Designing a minibinder for the molybdopterin synthase sulfur carrier subunit

The chemical problem at this site is how to cover exposed hydrophobic side chains while accommodating the charges beside them. On the molybdopterin synthase sulfur carrier subunit from Acidobacteriota, prolines, isoleucines and a tyrosine share a surface with a lysine and an acidic loop. All structures and binding outcomes here are computer predictions, with no measurements behind them.

Target sequence: MLMRIKIPPPLRKFTGGLETVEVSAGNLNELFEALEGQFSGIKEGLANPDGTPKRFINIYVNDEDIRFLGGAGYAFREGDEILLIPAIAGGSGPSTALPSTSLRDGERSRTVRACGGPPARVRLL

Starting binder, 92 residues: PHLSRRDMRRLVDAALDVVDKGGSKAAKERMLALFREIVRDIWTQEKEDKFEAVYEASAVHYRGALRRGKSEATARRILREVFEEQMRILMQ

Predicted structure:
Amino acid sequence: MLMRIKIPPPLRKFTGGLETVEVSAGNLNELFEALEGQFSGIKEGLANPDGTPKRFINIYVNDEDIRFLGGAGYAFREGDEILLIPAIAGGSGPSTALPSTSLRDGERSRTVRACGGPPARVRLL
Amino acid sequence: PHLSRRDMRRLVDAALDVVDKGGSKAAKERMLALFREIVRDIWTQEKEDKFEAVYEASAVHYRGALRRGKSEATARRILREVFEEQMRILMQ
Repeated sequence: MLMRIKIPPPLRKFTGGLETVEVSAGNLNELFEALEGQFSGIKEGLANPDGTPKRFINIYVNDEDIRFLGGAGYAFREGDEILLIPAIAGGSGPSTALPSTSLRDGERSRTVRACGGPPARVRLL
Repeated sequence: PHLSRRDMRRLVDAALDVVDKGGSKAAKERMLALFREIVRDIWTQEKEDKFEAVYEASAVHYRGALRRGKSEATARRILREVFEEQMRILMQ
């Protein structure tokens, strides 16, 4: 599946400064391999040796946290837009930091984490 | 330096300006310049990269709220809340 990937600033040294790149991949592991094939060295900043994403990288697909879409089991679709966001403190991104009273699709998410690993099923509106 | 309530509000307003202008490079650069001014004594490239990540995460939640049919006012409130909490973590 052809997709657009927004590259975070610390990794743009591997893309020659490109902020957005296009790759073809069917799942998350294939995405990391496709990026490495185009941009030598970039996978070490994104993934562990076992192919799982580093805990300090949050991944959004069309503005939705991939963990709510099935994580490593998510099958990419044509035209998906991928955003890679470095975590601020300890591998959990803002998707897990601060729900307010906000709702997602008509419900309110209640789990709050200031930092740390990704919480299951945390959502913001 | 610590992040005063006034400086937080200035940064939130700059982040809102970036989303209002569709993520334009010029608006983002103005936001980054404000960040550098506020944290000038402790600025590092690493801290700025993390600040940009704070903005991007806040913007993704803003856009996600709009995609789910929430009002502009709700989306802006969500951006502010995500931004402020992540900034407090960054500035600890």

The binder initially lays helix 3 across this surface, while helix 4 meets target Ile88 and Ala89. Each mutant is made from and compared with the working design, meaning the best one so far. Residues belong to the binder unless labelled as the target's.

1. Gln86→Asn/Leu90→Asp is predicted to impair binding severely. In helix 4, Gln86 originally rests against target Ala97 and Leu90 against target Ile88, whereas the mutant has no reliable bound position. Putting a carboxylate against an isoleucine is a plausible cause, although the two mutations cannot be separated. The pair is dropped.

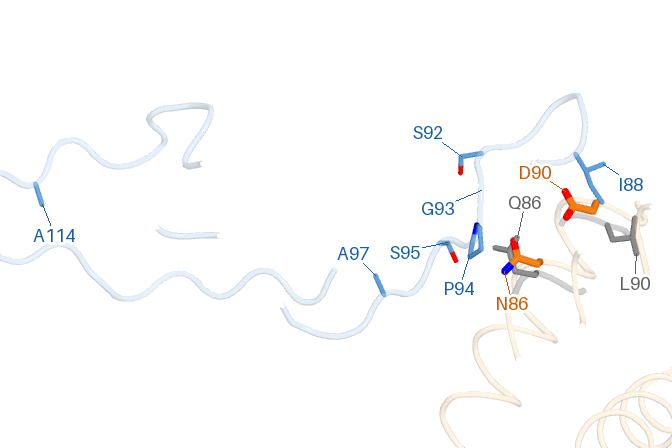
Gln86→Asn/Leu90→Asp near target Ile88 and Ala97, with old side chains in gray, new ones in orange and target residues in blue. Each close-up shows one of several predicted models, with close polar atoms joined by dashes; a bond that most other predictions lack is treated as absent in the text.

2. With Val60→Lys/Arg68→Asn, predicted binding is greatly impaired, and the working design stands. On helix 3, Val60 nestles among target Tyr60, Asp63 and Leu83, and Arg68 forms a salt bridge with target Glu64. The mutant cannot be placed with confidence. Burying a lysine, losing the ion pair, or both could be responsible.

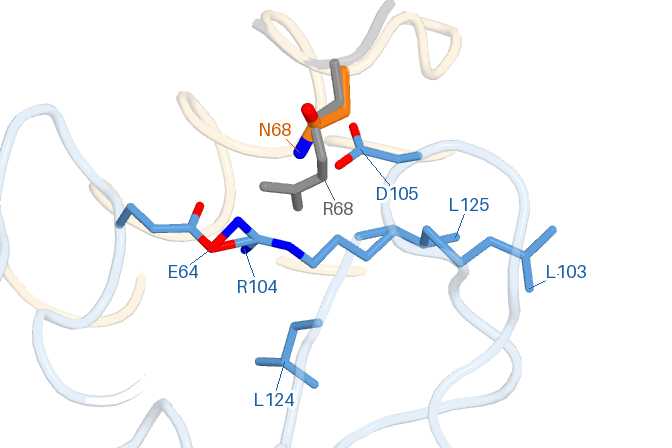
Arg68→Asn laid onto the earlier design's pose, near target Glu64, Arg104 and Asp105.

3. Asp49→Val/His61→Glu is predicted to impair binding sharply and is discarded. Asp49 lies against target Pro10 and His61 against target Tyr60, but no trustworthy complex emerges after the change. Glutamate may be a poor neighbour for the aromatic ring, though the valine could also contribute.

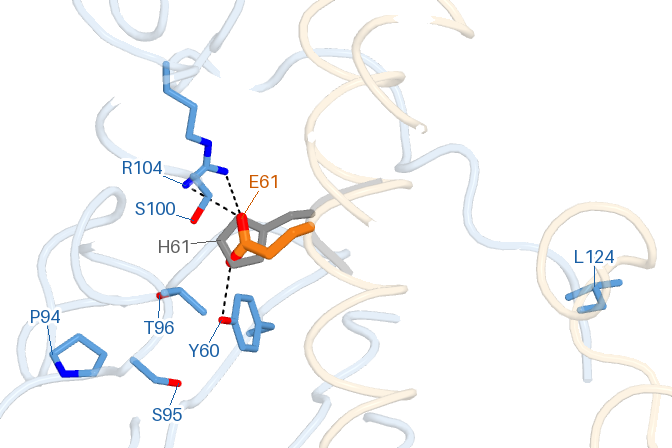
His61→Glu with target Tyr60, Pro94 and Arg104.

4. For Glu56→Val/Ala65→Trp, the prediction is heavily impaired binding, so neither is kept. Glu56 pairs with target Lys6 and leans on target Ile85, while Ala65 has no consistent partner. The mutant's placement is uncertain. Valine cannot replace the salt bridge, which suggests one explanation, and the bulk of tryptophan offers another.

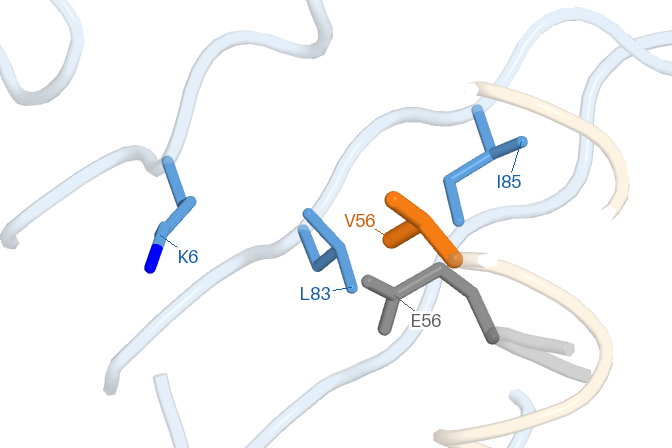
Glu56→Val beside target Lys6, Leu83 and Ile85.

5. His61→Lys/Arg68→Lys is predicted to improve binding and becomes the working design. Lys68 preserves the salt bridge to target Glu64, while Lys61 gives up the packing against target Tyr60 and only grazes target Leu125. The binder shifts, separating Ala57 from target Ile85 and Ile89 from target Ala89. These contacts do not explain the gain.

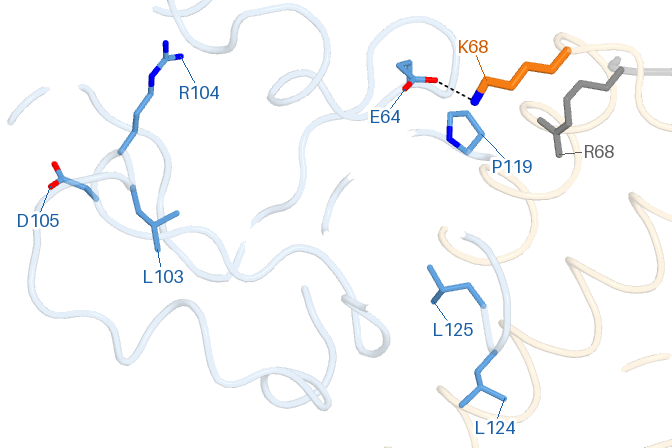
Arg68→Lys with target Glu64, Asp105 and Leu125.

6. Gln86→Leu alone is predicted to impair binding drastically and is rejected. The glutamine on helix 4 only brushes target Ile88, yet the leucine version finds no dependable binding position. So faint a contact hardly accounts for the loss, but the result cautions against assuming that a nearby isoleucine calls for a greasier partner.

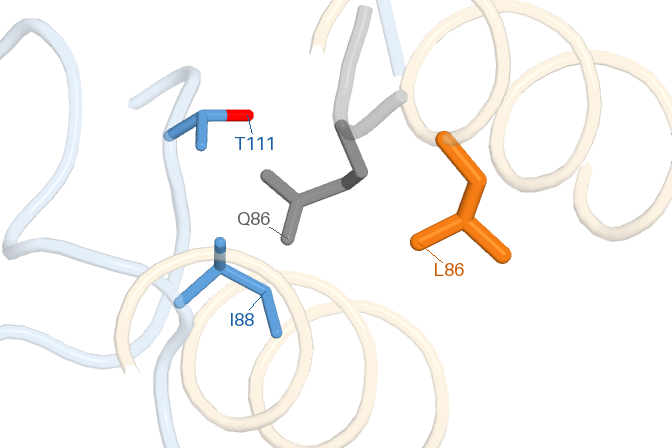
Gln86→Leu laid onto the earlier design's pose, near target Ile88 and Thr111.

7. Gly64→His improves predicted binding and is carried forward. The glycine scarcely reaches target Asp63, whereas histidine, in a shifted pose, lies against target Glu64 and hydrogen bonds to it. A side chain here probably fills unused space beside the acidic loop. Replacing flexible glycine may also steady helix 3.

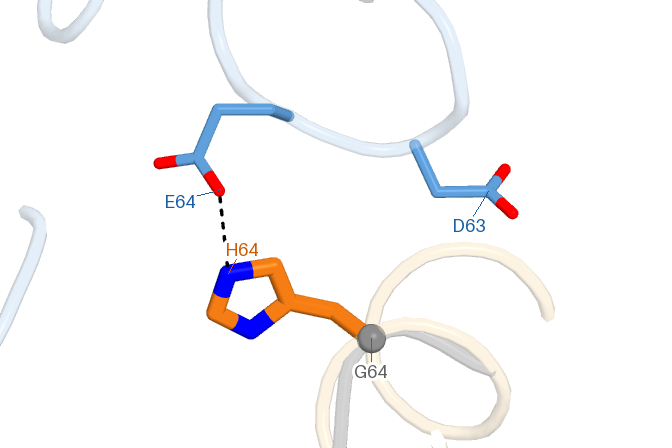
Gly64→His beside target Asp63 and Glu64, with the old binder laid onto the new pose.

8. Lys50→Phe/Lys68→Asn is predicted to impair binding, so both lysines stay. Phe50 retains the contact with target Ile88 and adds target Pro10 and Pro86. However, Asn68 loses a marginal contact with target Glu64, and Arg67 stops packing against target Asp63 as the binder moves. Extra packing at one end of the helix may not repay a looser hold on the acidic loop.

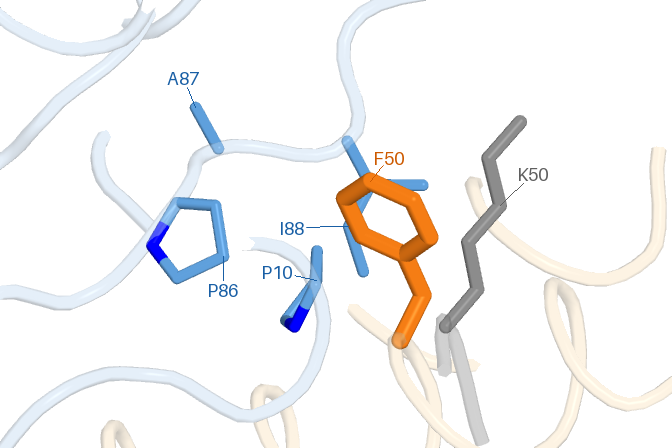
Lys50→Phe among target Pro10, Pro86, Ala87 and Ile88.

9. With Asp49→Tyr/Ala53→Asp, binding is predicted to improve, and both enter the working design. Position 49 still meets target Pro9 and Pro10, and position 53 still meets target Pro86, while a shift brings His64 against target Asp63. Aromatic rings often stack well on prolines, making tyrosine an attractive explanation, but its effect is not isolated.

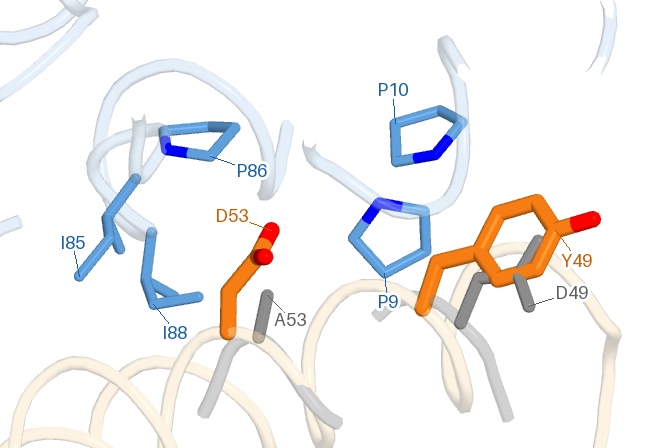
Asp49→Tyr/Ala53→Asp with target Pro9, Pro10, Ile85 and Pro86.

10. Ala33→Glu/Ala57→Leu is predicted to improve binding, and the pair is retained. Ala57 only skims target Ile85, whereas the longer leucine reaches target Tyr60 in an adjusted pose. Position 33, on helix 2, has no lasting target contact either way. Better hydrophobic coverage is the natural inference, although an indirect contribution from Glu33 remains possible.

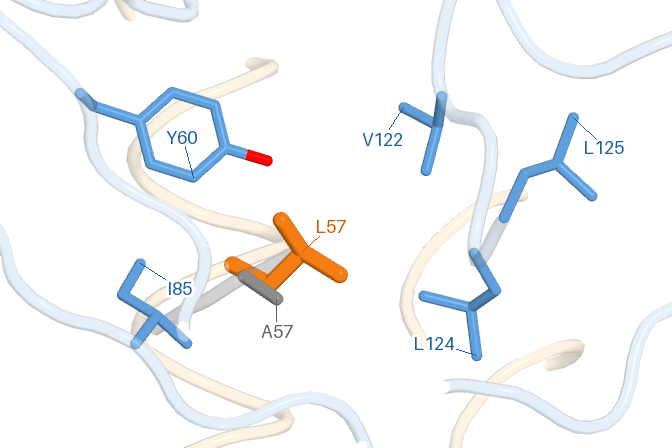
Ala57→Leu near target Tyr60 and Ile85.

11. Glu52→Ile/Gln86→Ile strongly impairs predicted binding and is set aside. Ile52 stays against target Pro9 but forfeits the glutamate's salt bridge to target Arg12. As the pose changes, Ile86 turns a glancing contact with target Ile88 into packing, and Asp53 reaches that residue too. The lost charge may matter, and the result also echoes the earlier leucine at position 86.

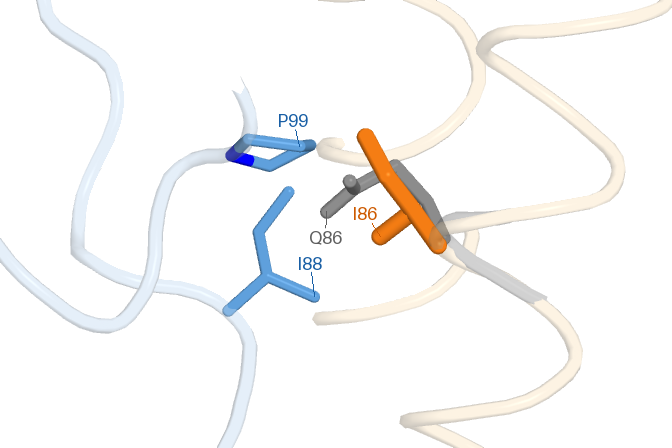
Gln86→Ile near target Ile88 and Pro99, with the old binder laid onto the new pose.

12. Tyr49→Asn/Val60→Leu is predicted to impair binding, leaving the working design unchanged. Asn49 holds target Pro9 but loses target Pro10, and Leu60 keeps target Tyr60 and Asp63 but loses target Leu83. The accompanying shift puts Glu52 close to the like charge of target Glu19. Thinner packing and repulsion could each play a part, and the larger leucine evidently brings no wider coverage.

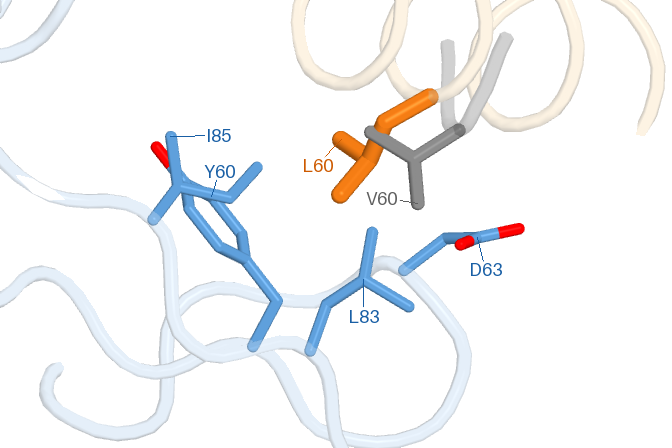
Val60→Leu among target Tyr60, Asp63, Leu83 and Ile85.

13. After Lys61→Glu/Ile89→Thr, predicted binding is severely impaired, and neither is adopted. Position 61 trades a faint touch on target Tyr60 for a salt bridge with target Arg110, while Thr89 maintains the contact with target Ala89. The binder moves, and Arg67 loses a hydrogen bond to the backbone of target Asn62. The new ion pair may favor a poorer pose, or threonine may offer too little nonpolar surface.

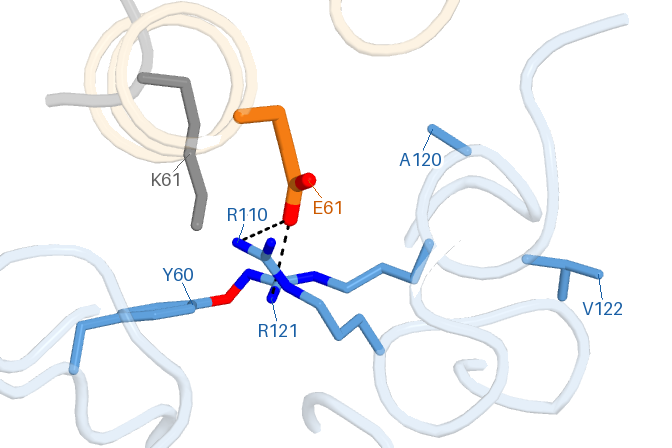
Lys61→Glu with target Tyr60, Arg110 and Arg121.

14. Glu85→Asn/Gln86→Ser is predicted to leave binding about the same and is not carried forward. Position 85 has no regular target partner before or after. In the shifted pose, serine settles against target Ile88, which glutamine only brushes. A small polar residue thus seems tolerable at position 86, at least alongside Asn85.

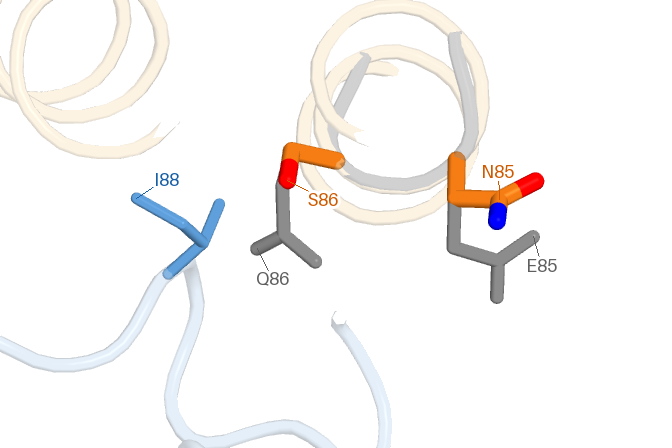
Glu85→Asn/Gln86→Ser near target Ile88, with the old binder laid onto the new pose.

15. Lys68→His/Glu81→Asp makes little difference to predicted binding, so the working design stands. The pose shifts, and histidine hydrogen bonds to target Glu64, which the lysine by now hardly reaches. Position 81 on helix 4 remains without a stable contact. An exposed hydrogen bond competes with water, which may be why this one adds no clear benefit.

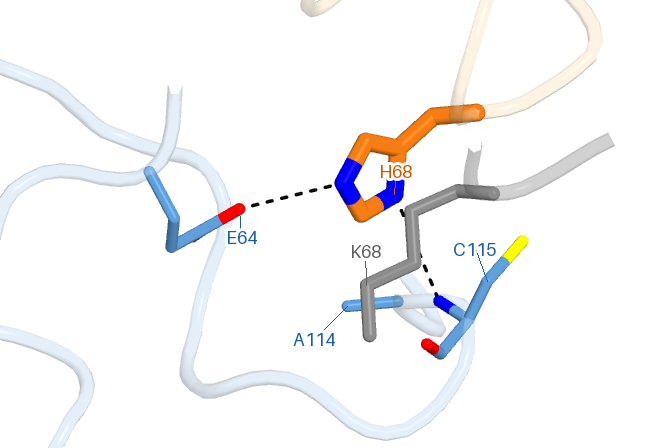
Lys68→His with target Glu64, Ala114 and Cys115.

16. Asp53→Ser/His64→Phe is predicted to improve binding, and both are kept. Serine replaces packing against target Ile85 and Pro86 with a hydrogen bond to that proline's backbone. Phe64 still lies against target Glu64, without histidine's hydrogen bond or its contact with target Asp63. The binder shifts, losing the Glu52 salt bridge to target Arg12, the Glu56 packing against target Lys6 and the Arg67 hydrogen bond to target Asn62. Removing a carboxylate from nonpolar surroundings may outweigh these losses, but neither mutation can be credited alone.

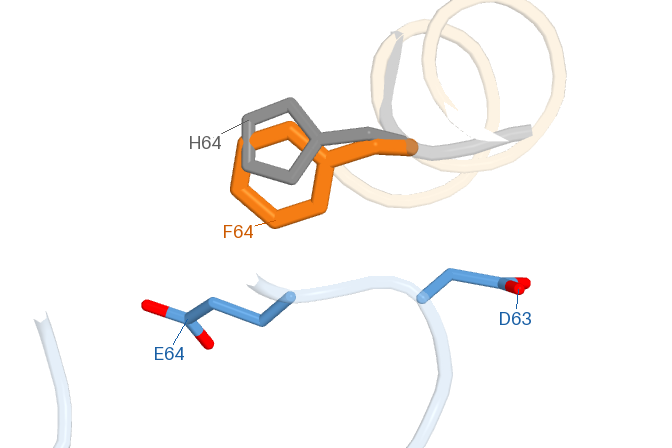
His64→Phe beside target Asp63 and Glu64, with the old binder laid onto the new pose.

The best design overall is mutant 16, which is predicted to bind far better than the start. It carries Ala33→Glu/Asp49→Tyr/Ala53→Ser/Ala57→Leu/His61→Lys/Gly64→Phe/Arg68→Lys, and its interface is modelled with confidence.

Final sequence: PHLSRRDMRRLVDAALDVVDKGGSKAAKERMLELFREIVRDIWTQEKEYKFESVYELSAVKYRFALRKGKSEATARRILREVFEEQMRILMQ

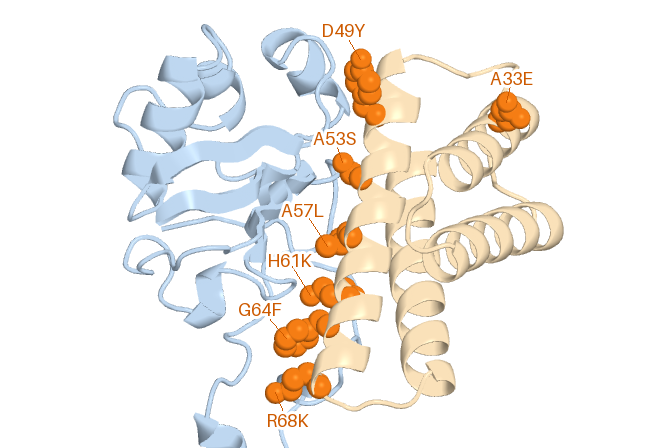
The whole final complex, with the target in pale blue, the binder in pale orange and side chains that differ from the start as orange spheres.

The predictions favor an interface carried by helix 3. It has an aromatic residue at position 49 over target Pro9 and Pro10, a small hydrogen bond donor at 53 for the backbone of target Pro86, leucine at 57 and compact valine at 60 around target Tyr60, and a ring at 64 against target Glu64. Lys50, Val54, Gln86, Ile89 and Leu90 surround target Ile88. Complementary charges complete the surface, with Glu56 facing target Lys6, and Arg63 and Arg67 facing target Asp63.

The predictions also favor keeping position 86 polar, with leucine the clearest thing to avoid there. Other warnings come from paired mutations and are less certain: glutamate at 61, lysine or leucine at 60, polar replacements at 89 or 90, asparagine at 68, and hydrophobic replacements for the glutamates at 52 and 56.